The binder covers one continuous patch of the target: the greasy, alanine-lined face of a helix edged with lysines, together with a neighbouring loop and the start of a second helix. The target is an OmpR/PhoB-type domain-containing protein from Streptomyces, a family known for DNA-binding response regulators. The binder is a nanobody, a single antibody domain that makes contact through three loops (CDR1, CDR2 and CDR3) and part of its framework. All structures and binding effects described here are computed, not measured in a laboratory.

Target sequence: MLVARLRALARRAAAVAPPVLAGSDLSLDVAGRVCRRAGARVELTPREFAVLELLARRAGQAVSKTDLLYHAWPDEAVDPNLVEAHVSALRKKVDAAFHRKSLQTVRGIGYRLVDDRERD

Starting binder sequence: QVQLVESGGGLVQPGGSLRLSCAASGSISSLDIVGWYRQAPGEQRESVASMPSPDIMDYADSVKGRFTISRDNAKNTVALQMNSLKPEDTAVYYCHAVIRQGDRYVNYWGQGTQVTVSS

Predicted structure:
Amino acid sequence: MLVARLRALARRAAAVAPPVLAGSDLSLDVAGRVCRRAGARVELTPREFAVLELLARRAGQAVSKTDLLYHAWPDEAVDPNLVEAHVSALRKKVDAAFHRKSLQTVRGIGYRLVDDRERD
Amino acid sequence: QVQLVESGGGLVQPGGSLRLSCAASGSISSLDIVGWYRQAPGEQRESVASMPSPDIMDYADSVKGRFTISRDNAKNTVALQMNSLKPEDTAVYYCHAVIRQGDRYVNYWGQGTQVTVSS
């Protein structure tokens, strides 16, 4: 009934990056293109997902606007507004809607994804 | 207390056009992010078109060049012009908005409108 489907899901979970950070309530299923925050599915556009994916892959590290642009808009015209607009949209969708602040601006560099629950 | 209501769905022949409209009502200061999603039977809901800001449009690859999202912030409406429609576009189309409510941003979804592309 669901054995092949369960097996595929298990392989994707094992083959894809772990949750954004250990113990975080933000997770990405890259193969399935599904984002969850606090157990709830968050609907992202393909570009929003791509931006969040790179930030999640480098969680805890600052990622430049240029790297985000090339990752989410490969071989397309460079437009700085695209990255800023999509990070702003992500903040509204995965942070503000859940009273979280996991997407940080790193002045002079770019953006960083952290687990904000460690901030007591 | 915000409600999104879609209209403009229906049955159309391949190659035809439809214009979907979404009106937001209730306690709204302004729409922020707006978009359209669709879901065909047995499929996951997928993004079709989005405006993360007033001058930026983000389209699914499958609809680029055929669909156009637009918005009227004064009237709190969102539209999706769908041209050169294909049977693969058959789905329920949902209006989506992120709306500022005080110091929060809240996601709202419409009930959906059926679009059927069939000869």

Numbering runs sequentially along each chain, so binder positions do not follow a standard antibody scheme.

On the target, the long helix supplies Leu82, Ala85, His86, Ala89, Lys92, Lys93, Ala96 and Ala97. The loop supplies Arg41, Val42, Glu43, Leu44 and Thr45, and leads into Pro46 and Arg47. In the starting model, the binder's CDR1 and CDR3 sit over the lysine end of the helix, CDR2 lies towards Leu82 and His86, and the framework covers the loop around Glu43. The starting design is the first incumbent. Each round makes one substitution in the incumbent of the moment.

## Round 1: Asp58→Ser

Predicted affinity class for Asp58→Ser: badly compromised. The incumbent stays as it is. Asp58 is in CDR2, where it lies against the target's Arg47 and hydrogen-bonds to its His86. With serine, the model no longer settles on a reliable placement, so no replacement contacts can be read. A likely reason is charge: aspartate is negative and suits a positive arginine, whereas serine is neutral and shorter.

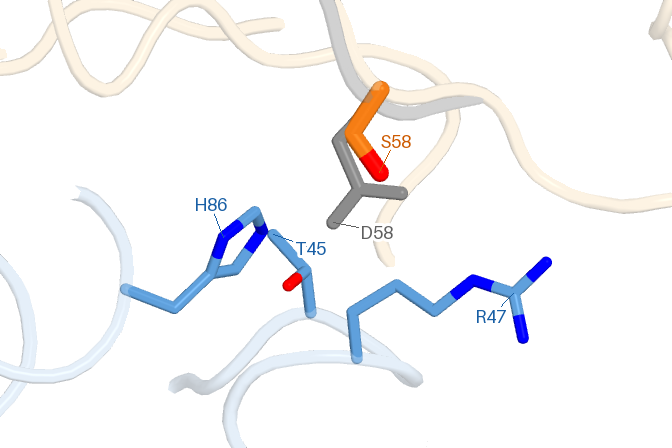
Asp58→Ser laid onto the incumbent's pose near target residues Thr45, Arg47 and His86, with the old side chain in gray, the new one in orange and the target in blue. Here and below, any dashes link polar atoms that lie close in one sampled model; a bond that most other predictions lack is treated as absent in the text.

## Round 2: Pro52→Gln

When Pro52→Gln is introduced into the incumbent, binding to the target is predicted to be severely weakened. The substitution is dropped. Pro52, in CDR2, makes only light contact with the target's Ala85, His86 and Ala89. The glutamine variant has no dependable modelled position. Glutamine is longer and polar, which probably suits a spot beside two alanines less well than compact, nonpolar proline. Even so, such light contacts do not fully account for so large a predicted loss.

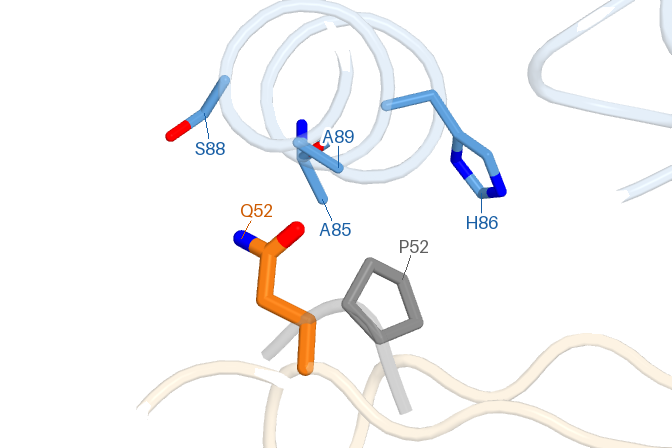
Pro52→Gln laid onto the incumbent's pose, beside target residues Ala85, His86, Ser88 and Ala89.

## Round 3: Tyr105→Gln

Tyr105→Gln makes predicted binding much weaker, and the incumbent is kept. Tyr105 is a CDR3 residue whose ring rests on the target's Lys92 and Ala96. Once it is glutamine, the model cannot place the binder with confidence. Glutamine has no aromatic ring, so the loss of that broad, flat surface is a plausible cause.

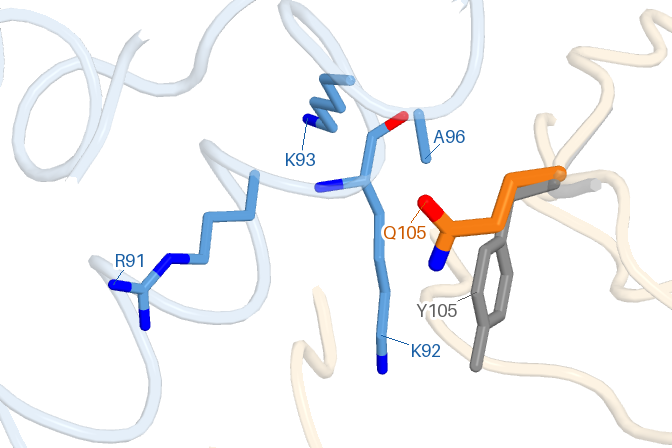
Tyr105→Gln laid onto the incumbent's pose, with target residues Arg91, Lys92, Lys93 and Ala96.

## Round 4: Ile56→Asp

Grafting Ile56→Asp onto the incumbent is expected to loosen its grip on the target by a wide margin. The design does not change. Ile56, in CDR2, presses against the target's Leu82, one greasy side chain against another. The aspartate variant yields no trustworthy arrangement at the interface. The probable reason is polarity: a charged group gains little from leucine and would have to give up water to sit there.

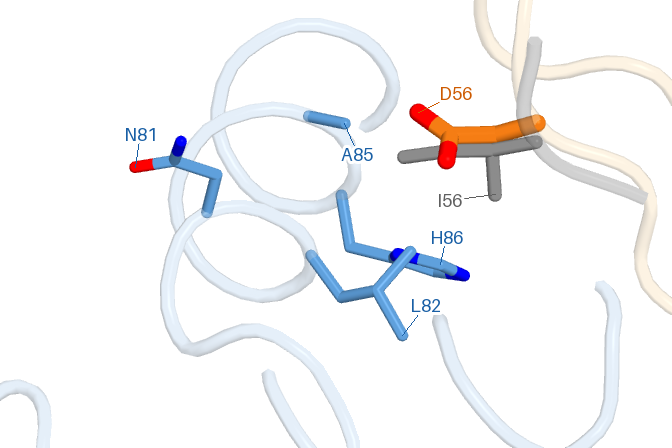
Ile56→Asp in CDR2, near target residues Asn81, Leu82, Ala85 and His86.

## Round 5: Ile33→Phe

Predicted affinity class for Ile33→Phe: badly compromised. The incumbent carries on without it. Ile33 is in CDR1 and nestles against the target's Ala89, Lys92 and Lys93, in the middle of the helix contact. Phenylalanine is also hydrophobic, yet its variant has no pose that the model supports firmly. Size is the likeliest difference, since a bulky ring may not fit where isoleucine does.

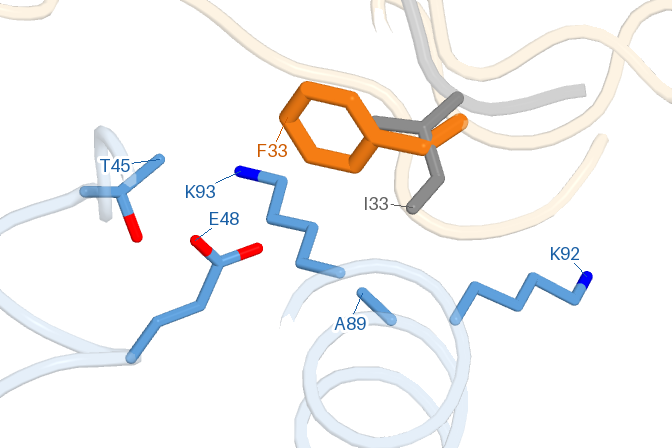
Ile33→Phe in CDR1, with target residues Thr45, Glu48, Ala89, Lys92 and Lys93.

## Round 6: Tyr105→Trp

When Tyr105→Trp is introduced into the incumbent, binding to the target is predicted to be weakened, plainly but less drastically than with glutamine at this position. Tyrosine stays. Here the model does place the new side chain, and tryptophan rests on the same two target residues as tyrosine, Lys92 and Ala96. The listed contacts therefore do not explain the loss. Tryptophan's larger size may be harder to accommodate, but that is only an inference.

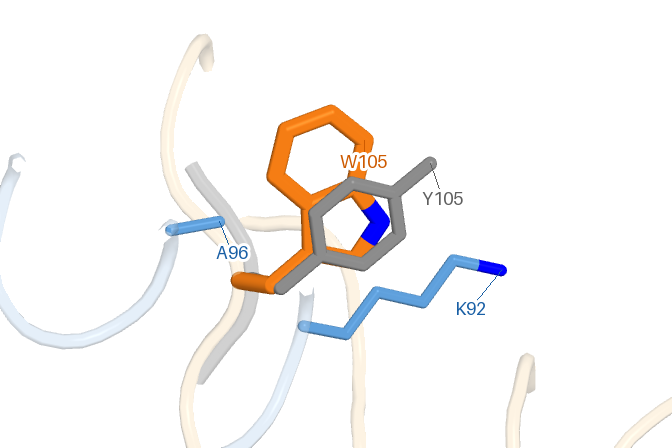
Tyr105→Trp in CDR3, against target residues Lys92 and Ala96.

## Round 7: Asp32→Gly

Asp32→Gly makes predicted binding much weaker, so aspartate is retained. Asp32, in CDR1, forms a salt bridge with the target's Lys92 and also lies against it. Glycine has no side chain with which to do either, and the variant's position on the target is left unresolved. Loss of the negative charge facing a lysine is the natural explanation.

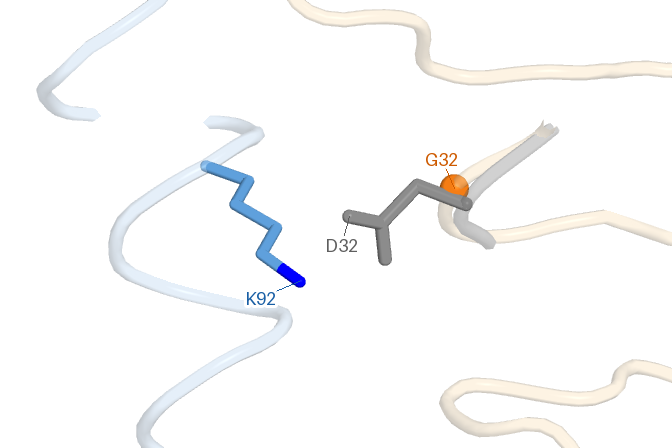
Asp32→Gly laid onto the incumbent's pose, opposite target residue Lys92.

## Round 8: Ile33→Met

Grafting Ile33→Met onto the incumbent is expected to loosen its grip on the target severely. Isoleucine remains. It covers the target's Ala89, Lys92 and Lys93, as in the phenylalanine round. Methionine is hydrophobic and not much different in size, but the model finds no convincing placement for this variant either. Its longer, more flexible chain may fill the site less well than a compact branched one, although the contacts alone would not forecast so large an effect.

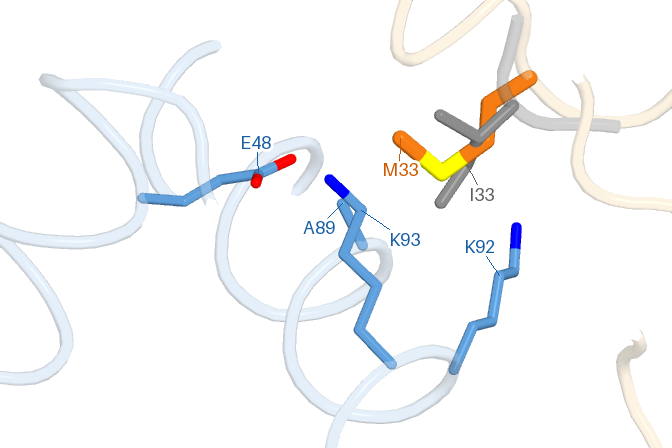
Ile33→Met in CDR1, with target residues Glu48, Ala89, Lys92 and Lys93.

## Round 9: Arg104→Gly

Predicted affinity class for Arg104→Gly: improved. The substitution is carried forward, and the incumbent now has Gly104. Arg104, in CDR3, hydrogen-bonds to the backbone of the target's Ala97 and to His99, and lies against His99. Glycine gives all of that up and only grazes Ala96. On contacts alone this should be a loss, so they do not explain the gain. One possibility is that removing a positive charge helps near a surface already rich in lysine.

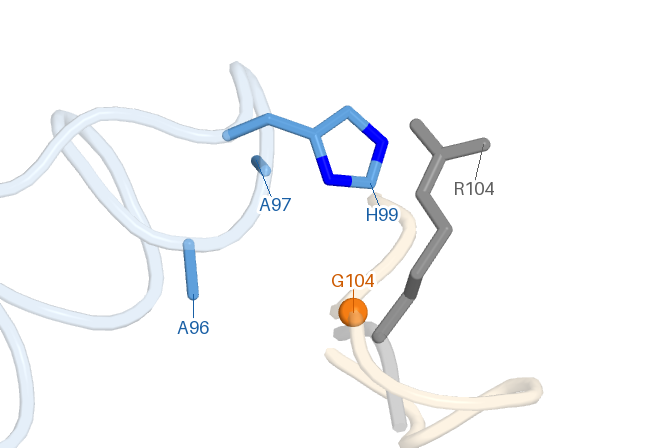
Arg104→Gly in CDR3, near target residues Ala96, Ala97 and His99.

## Round 10: Tyr105→His

When Tyr105→His is introduced into the incumbent, binding to the target is predicted to be severely weakened. The design with Gly104 stands. Tyr105 still rests on the target's Lys92 and Ala96, while the histidine variant has no well-supported pose. Histidine is aromatic, but its ring is smaller and more polar than tyrosine's, so it probably covers this patch less well.

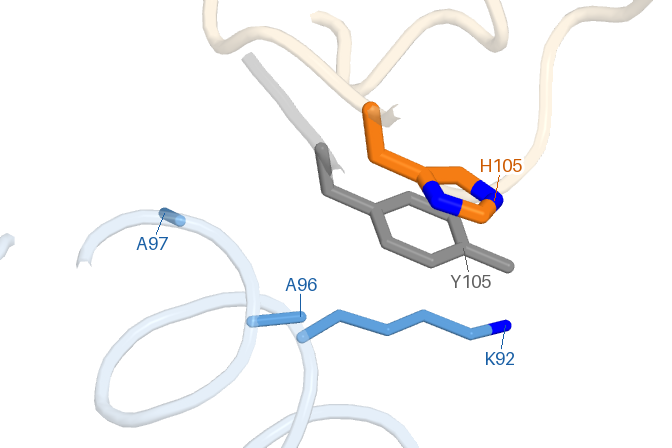
Tyr105→His laid onto the incumbent's pose, near target residues Lys92, Ala96 and Ala97.

## Round 11: Asn107→His

Asn107→His makes predicted binding stronger. It is kept, so the incumbent now carries both Gly104 and His107. Asn107, near the end of CDR3, has only a glancing contact with the target's Ala97. In its place, the histidine side chain hydrogen-bonds to the backbone of Lys93 and lies against that residue. The larger ring, which can also hydrogen-bond, plausibly turns an idle position into a working one.

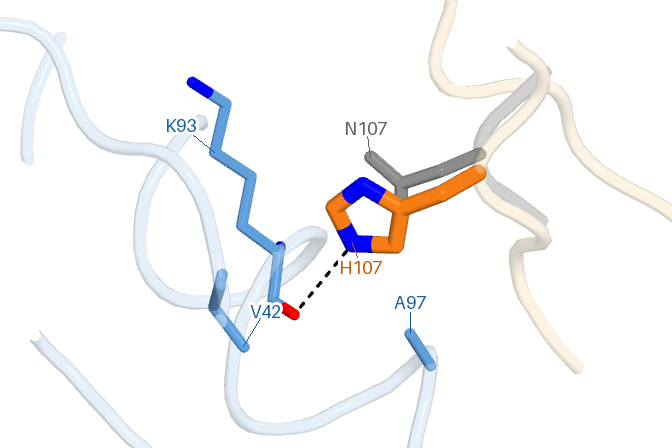
Asn107→His in CDR3, with target residues Val42, Lys93 and Ala97.

## Round 12: Asp32→Tyr

Grafting Asp32→Tyr onto the incumbent is expected to loosen its grip on the target by a wide margin. Aspartate stays in CDR1, where it keeps its salt bridge with the target's Lys92. The tyrosine variant cannot be positioned with any certainty. Tyrosine offers far more surface than the glycine tried earlier but, like glycine, lacks the negative charge, which again is the likeliest thing missed.

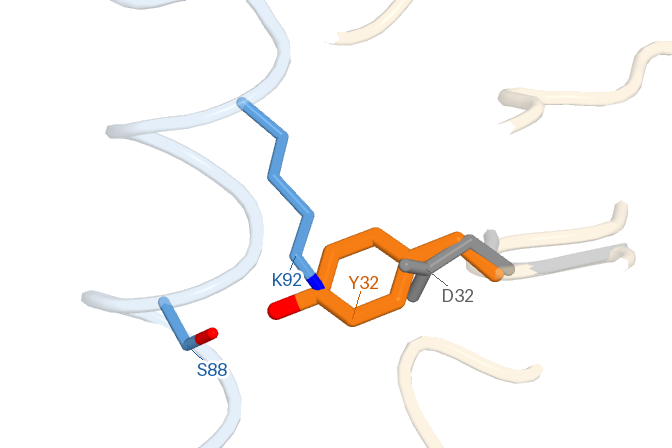
Asp32→Tyr laid onto the incumbent's pose, beside target residues Ser88 and Lys92.

## Round 13: Val98→Leu

Predicted affinity class for Val98→Leu: unaltered. With no clear gain, valine is retained. Val98, in CDR3, lies against the target's Lys93, and leucine reaches Lys92 as well. Elsewhere, the binder's Asp61 gains a salt bridge with the target's Arg47, while its Tyr37 loses a hydrogen bond to the backbone of Glu43. These shifts may roughly offset one another. Both side chains are hydrophobic and similar in size, which fits the small effect.

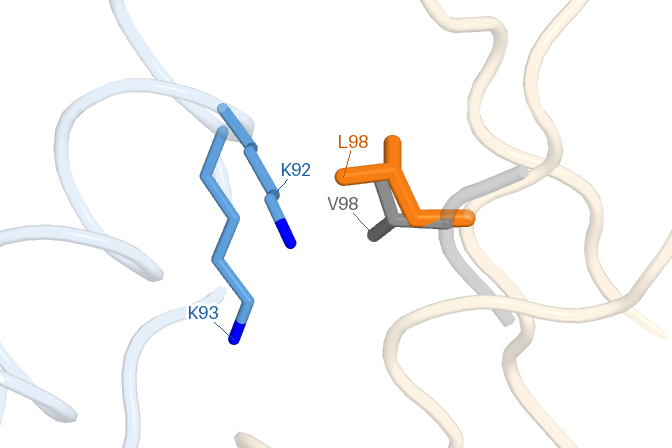
Val98→Leu in CDR3, against target residues Lys92 and Lys93.

## Round 14: Ile33→Glu

When Ile33→Glu is introduced into the incumbent, binding to the target is predicted to be severely weakened. Isoleucine holds its place. With the target's Lys92 and Lys93 both in contact, an acid might look attractive here, yet the model gives no secure placement for it. Ala89 is part of the same contact, and a charged side chain probably pays too much to be buried against it.

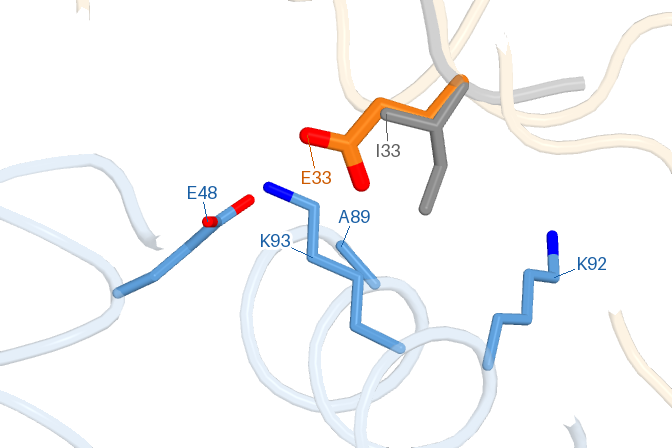
Ile33→Glu laid onto the incumbent's pose, with target residues Glu48, Ala89, Lys92 and Lys93.

## Round 15: Ser50→Arg

Ser50→Arg makes predicted binding much weaker, and the incumbent is unchanged. Ser50, listed with CDR2, has just a slight contact with the target's Thr45. The arginine variant leaves the model without a clear answer as to how the binder sits. Arginine is much longer than serine and positively charged, so crowding at a close-fitting spot is a reasonable guess.

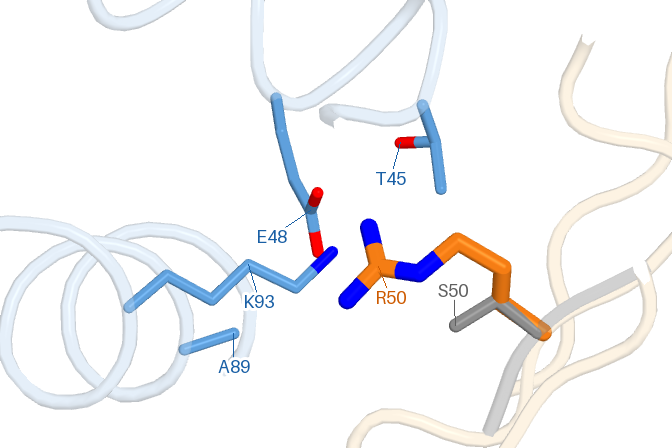
Ser50→Arg laid onto the incumbent's pose, near target residues Thr45, Glu48, Ala89 and Lys93.

## Round 16: Pro52→Ser

Grafting Pro52→Ser onto the incumbent is expected to loosen its grip on the target severely. Proline stays. It touches the target's Ala85, His86 and Ala89 only lightly, and the serine variant has no pose to rely on. Serine is small, so bulk cannot be the common fault of the two replacements tried here. Both are polar and both lack proline's rigid ring, and either property could matter.

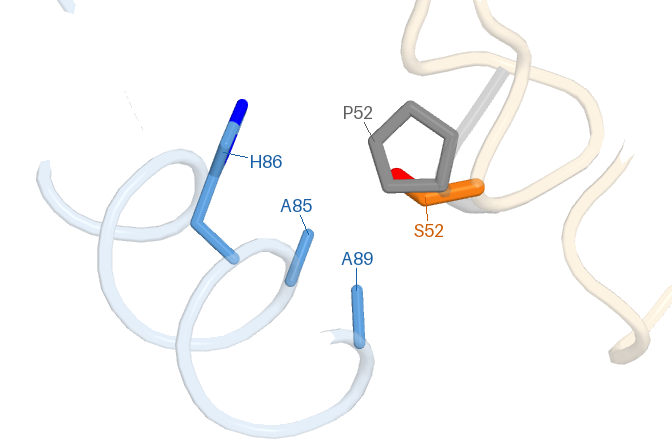
Pro52→Ser laid onto the incumbent's pose, beside target residues Ala85, His86 and Ala89.

## Round 17: Gln101→Arg

Predicted affinity class for Gln101→Arg: badly compromised. Glutamine is kept. Gln101 is in CDR3 but has no lasting contact with the target, and the arginine variant cannot be modelled reliably in place. Nothing in the contacts explains the result. An added positive charge may be unwelcome near a basic surface, but this is a tentative reading.

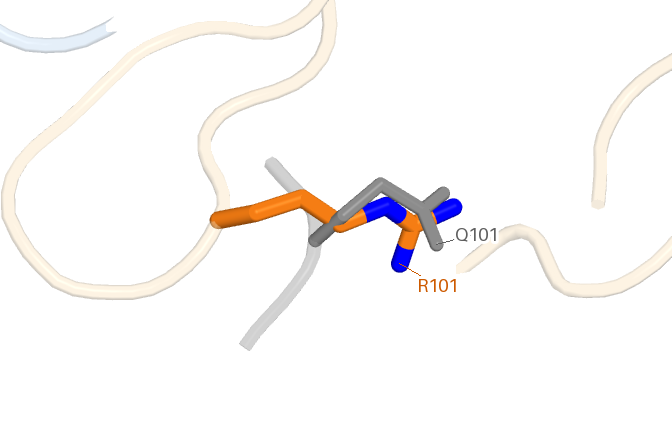
Gln101→Arg laid onto the incumbent's pose, with no target residue close enough to be drawn.

## Round 18: Val98→Ser

When Val98→Ser is introduced into the incumbent, binding to the target is predicted to be severely weakened. Valine stays. It lies against the target's Lys93, and the serine variant gives no firm picture of the interface. Leucine at this position is predicted to be harmless, so the loss of hydrophobic surface is the likely cause.

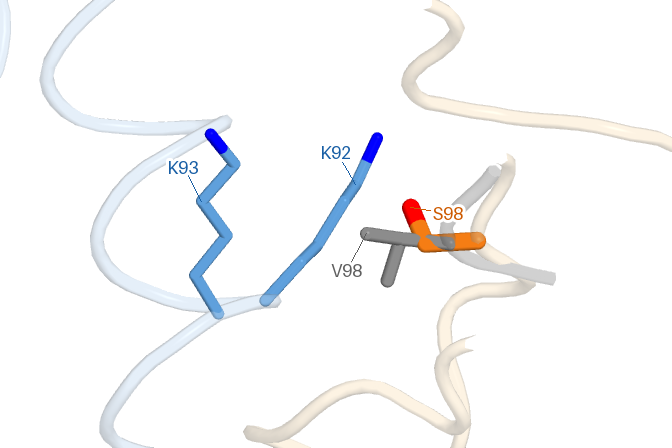
Val98→Ser laid onto the incumbent's pose, near target residues Lys92 and Lys93.

## The design after the last round

The overall best is the starting design with two substitutions, Arg104→Gly and Asn107→His. It is predicted to bind better than the start, and its modelled interface is held with moderate confidence.

Final binder sequence: QVQLVESGGGLVQPGGSLRLSCAASGSISSLDIVGWYRQAPGEQRESVASMPSPDIMDYADSVKGRFTISRDNAKNTVALQMNSLKPEDTAVYYCHAVIRQGDGYVHYWGQGTQVTVSS

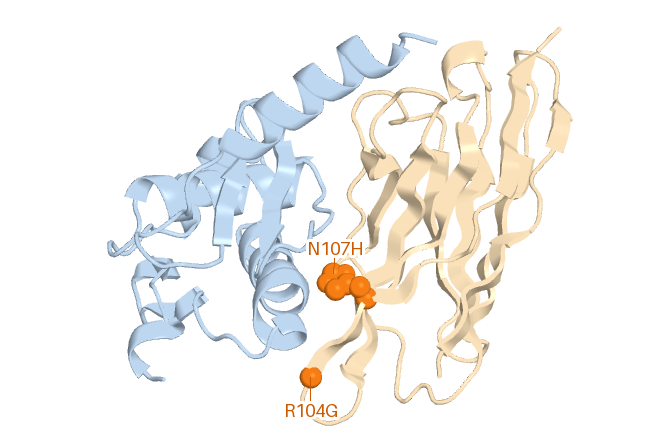
The whole final complex, with the target in pale blue, the binder in pale orange and the side chains that differ from the start as orange spheres.

## What this target wants from a binder

The predictions favor a binder that treats the lysine end of the helix as both greasy and positively charged. Position 32 calls for a negative side chain opposite the target's Lys92; neither glycine nor tyrosine substitutes for aspartate. Next to it, position 33 favors isoleucine over a larger ring, a flexible chain or an acid. Position 105 favors tyrosine: tryptophan costs less than glutamine or histidine, but still costs. Position 98 accepts valine or leucine, but not serine.

Towards the other end, the predictions favor a hydrophobic residue at position 56 against Leu82, an aspartate at position 58 near Arg47 and His86, and proline at position 52. Histidine at position 107 is a predicted gain, though it is tested only with Gly104 already present. Glycine at position 104 is favored over arginine for reasons the contacts leave open.

What to avoid is polar or charged side chains against the alanines and leucine of the helix, and the loss of the acids that face its basic residues. Added arginines also fare badly at positions 50 and 101, though the cause is uncertain. Light contact is no sign that a position is free to change: positions 50, 52 and 101 touch the target little or not at all, yet every substitution tried there is predicted to be costly.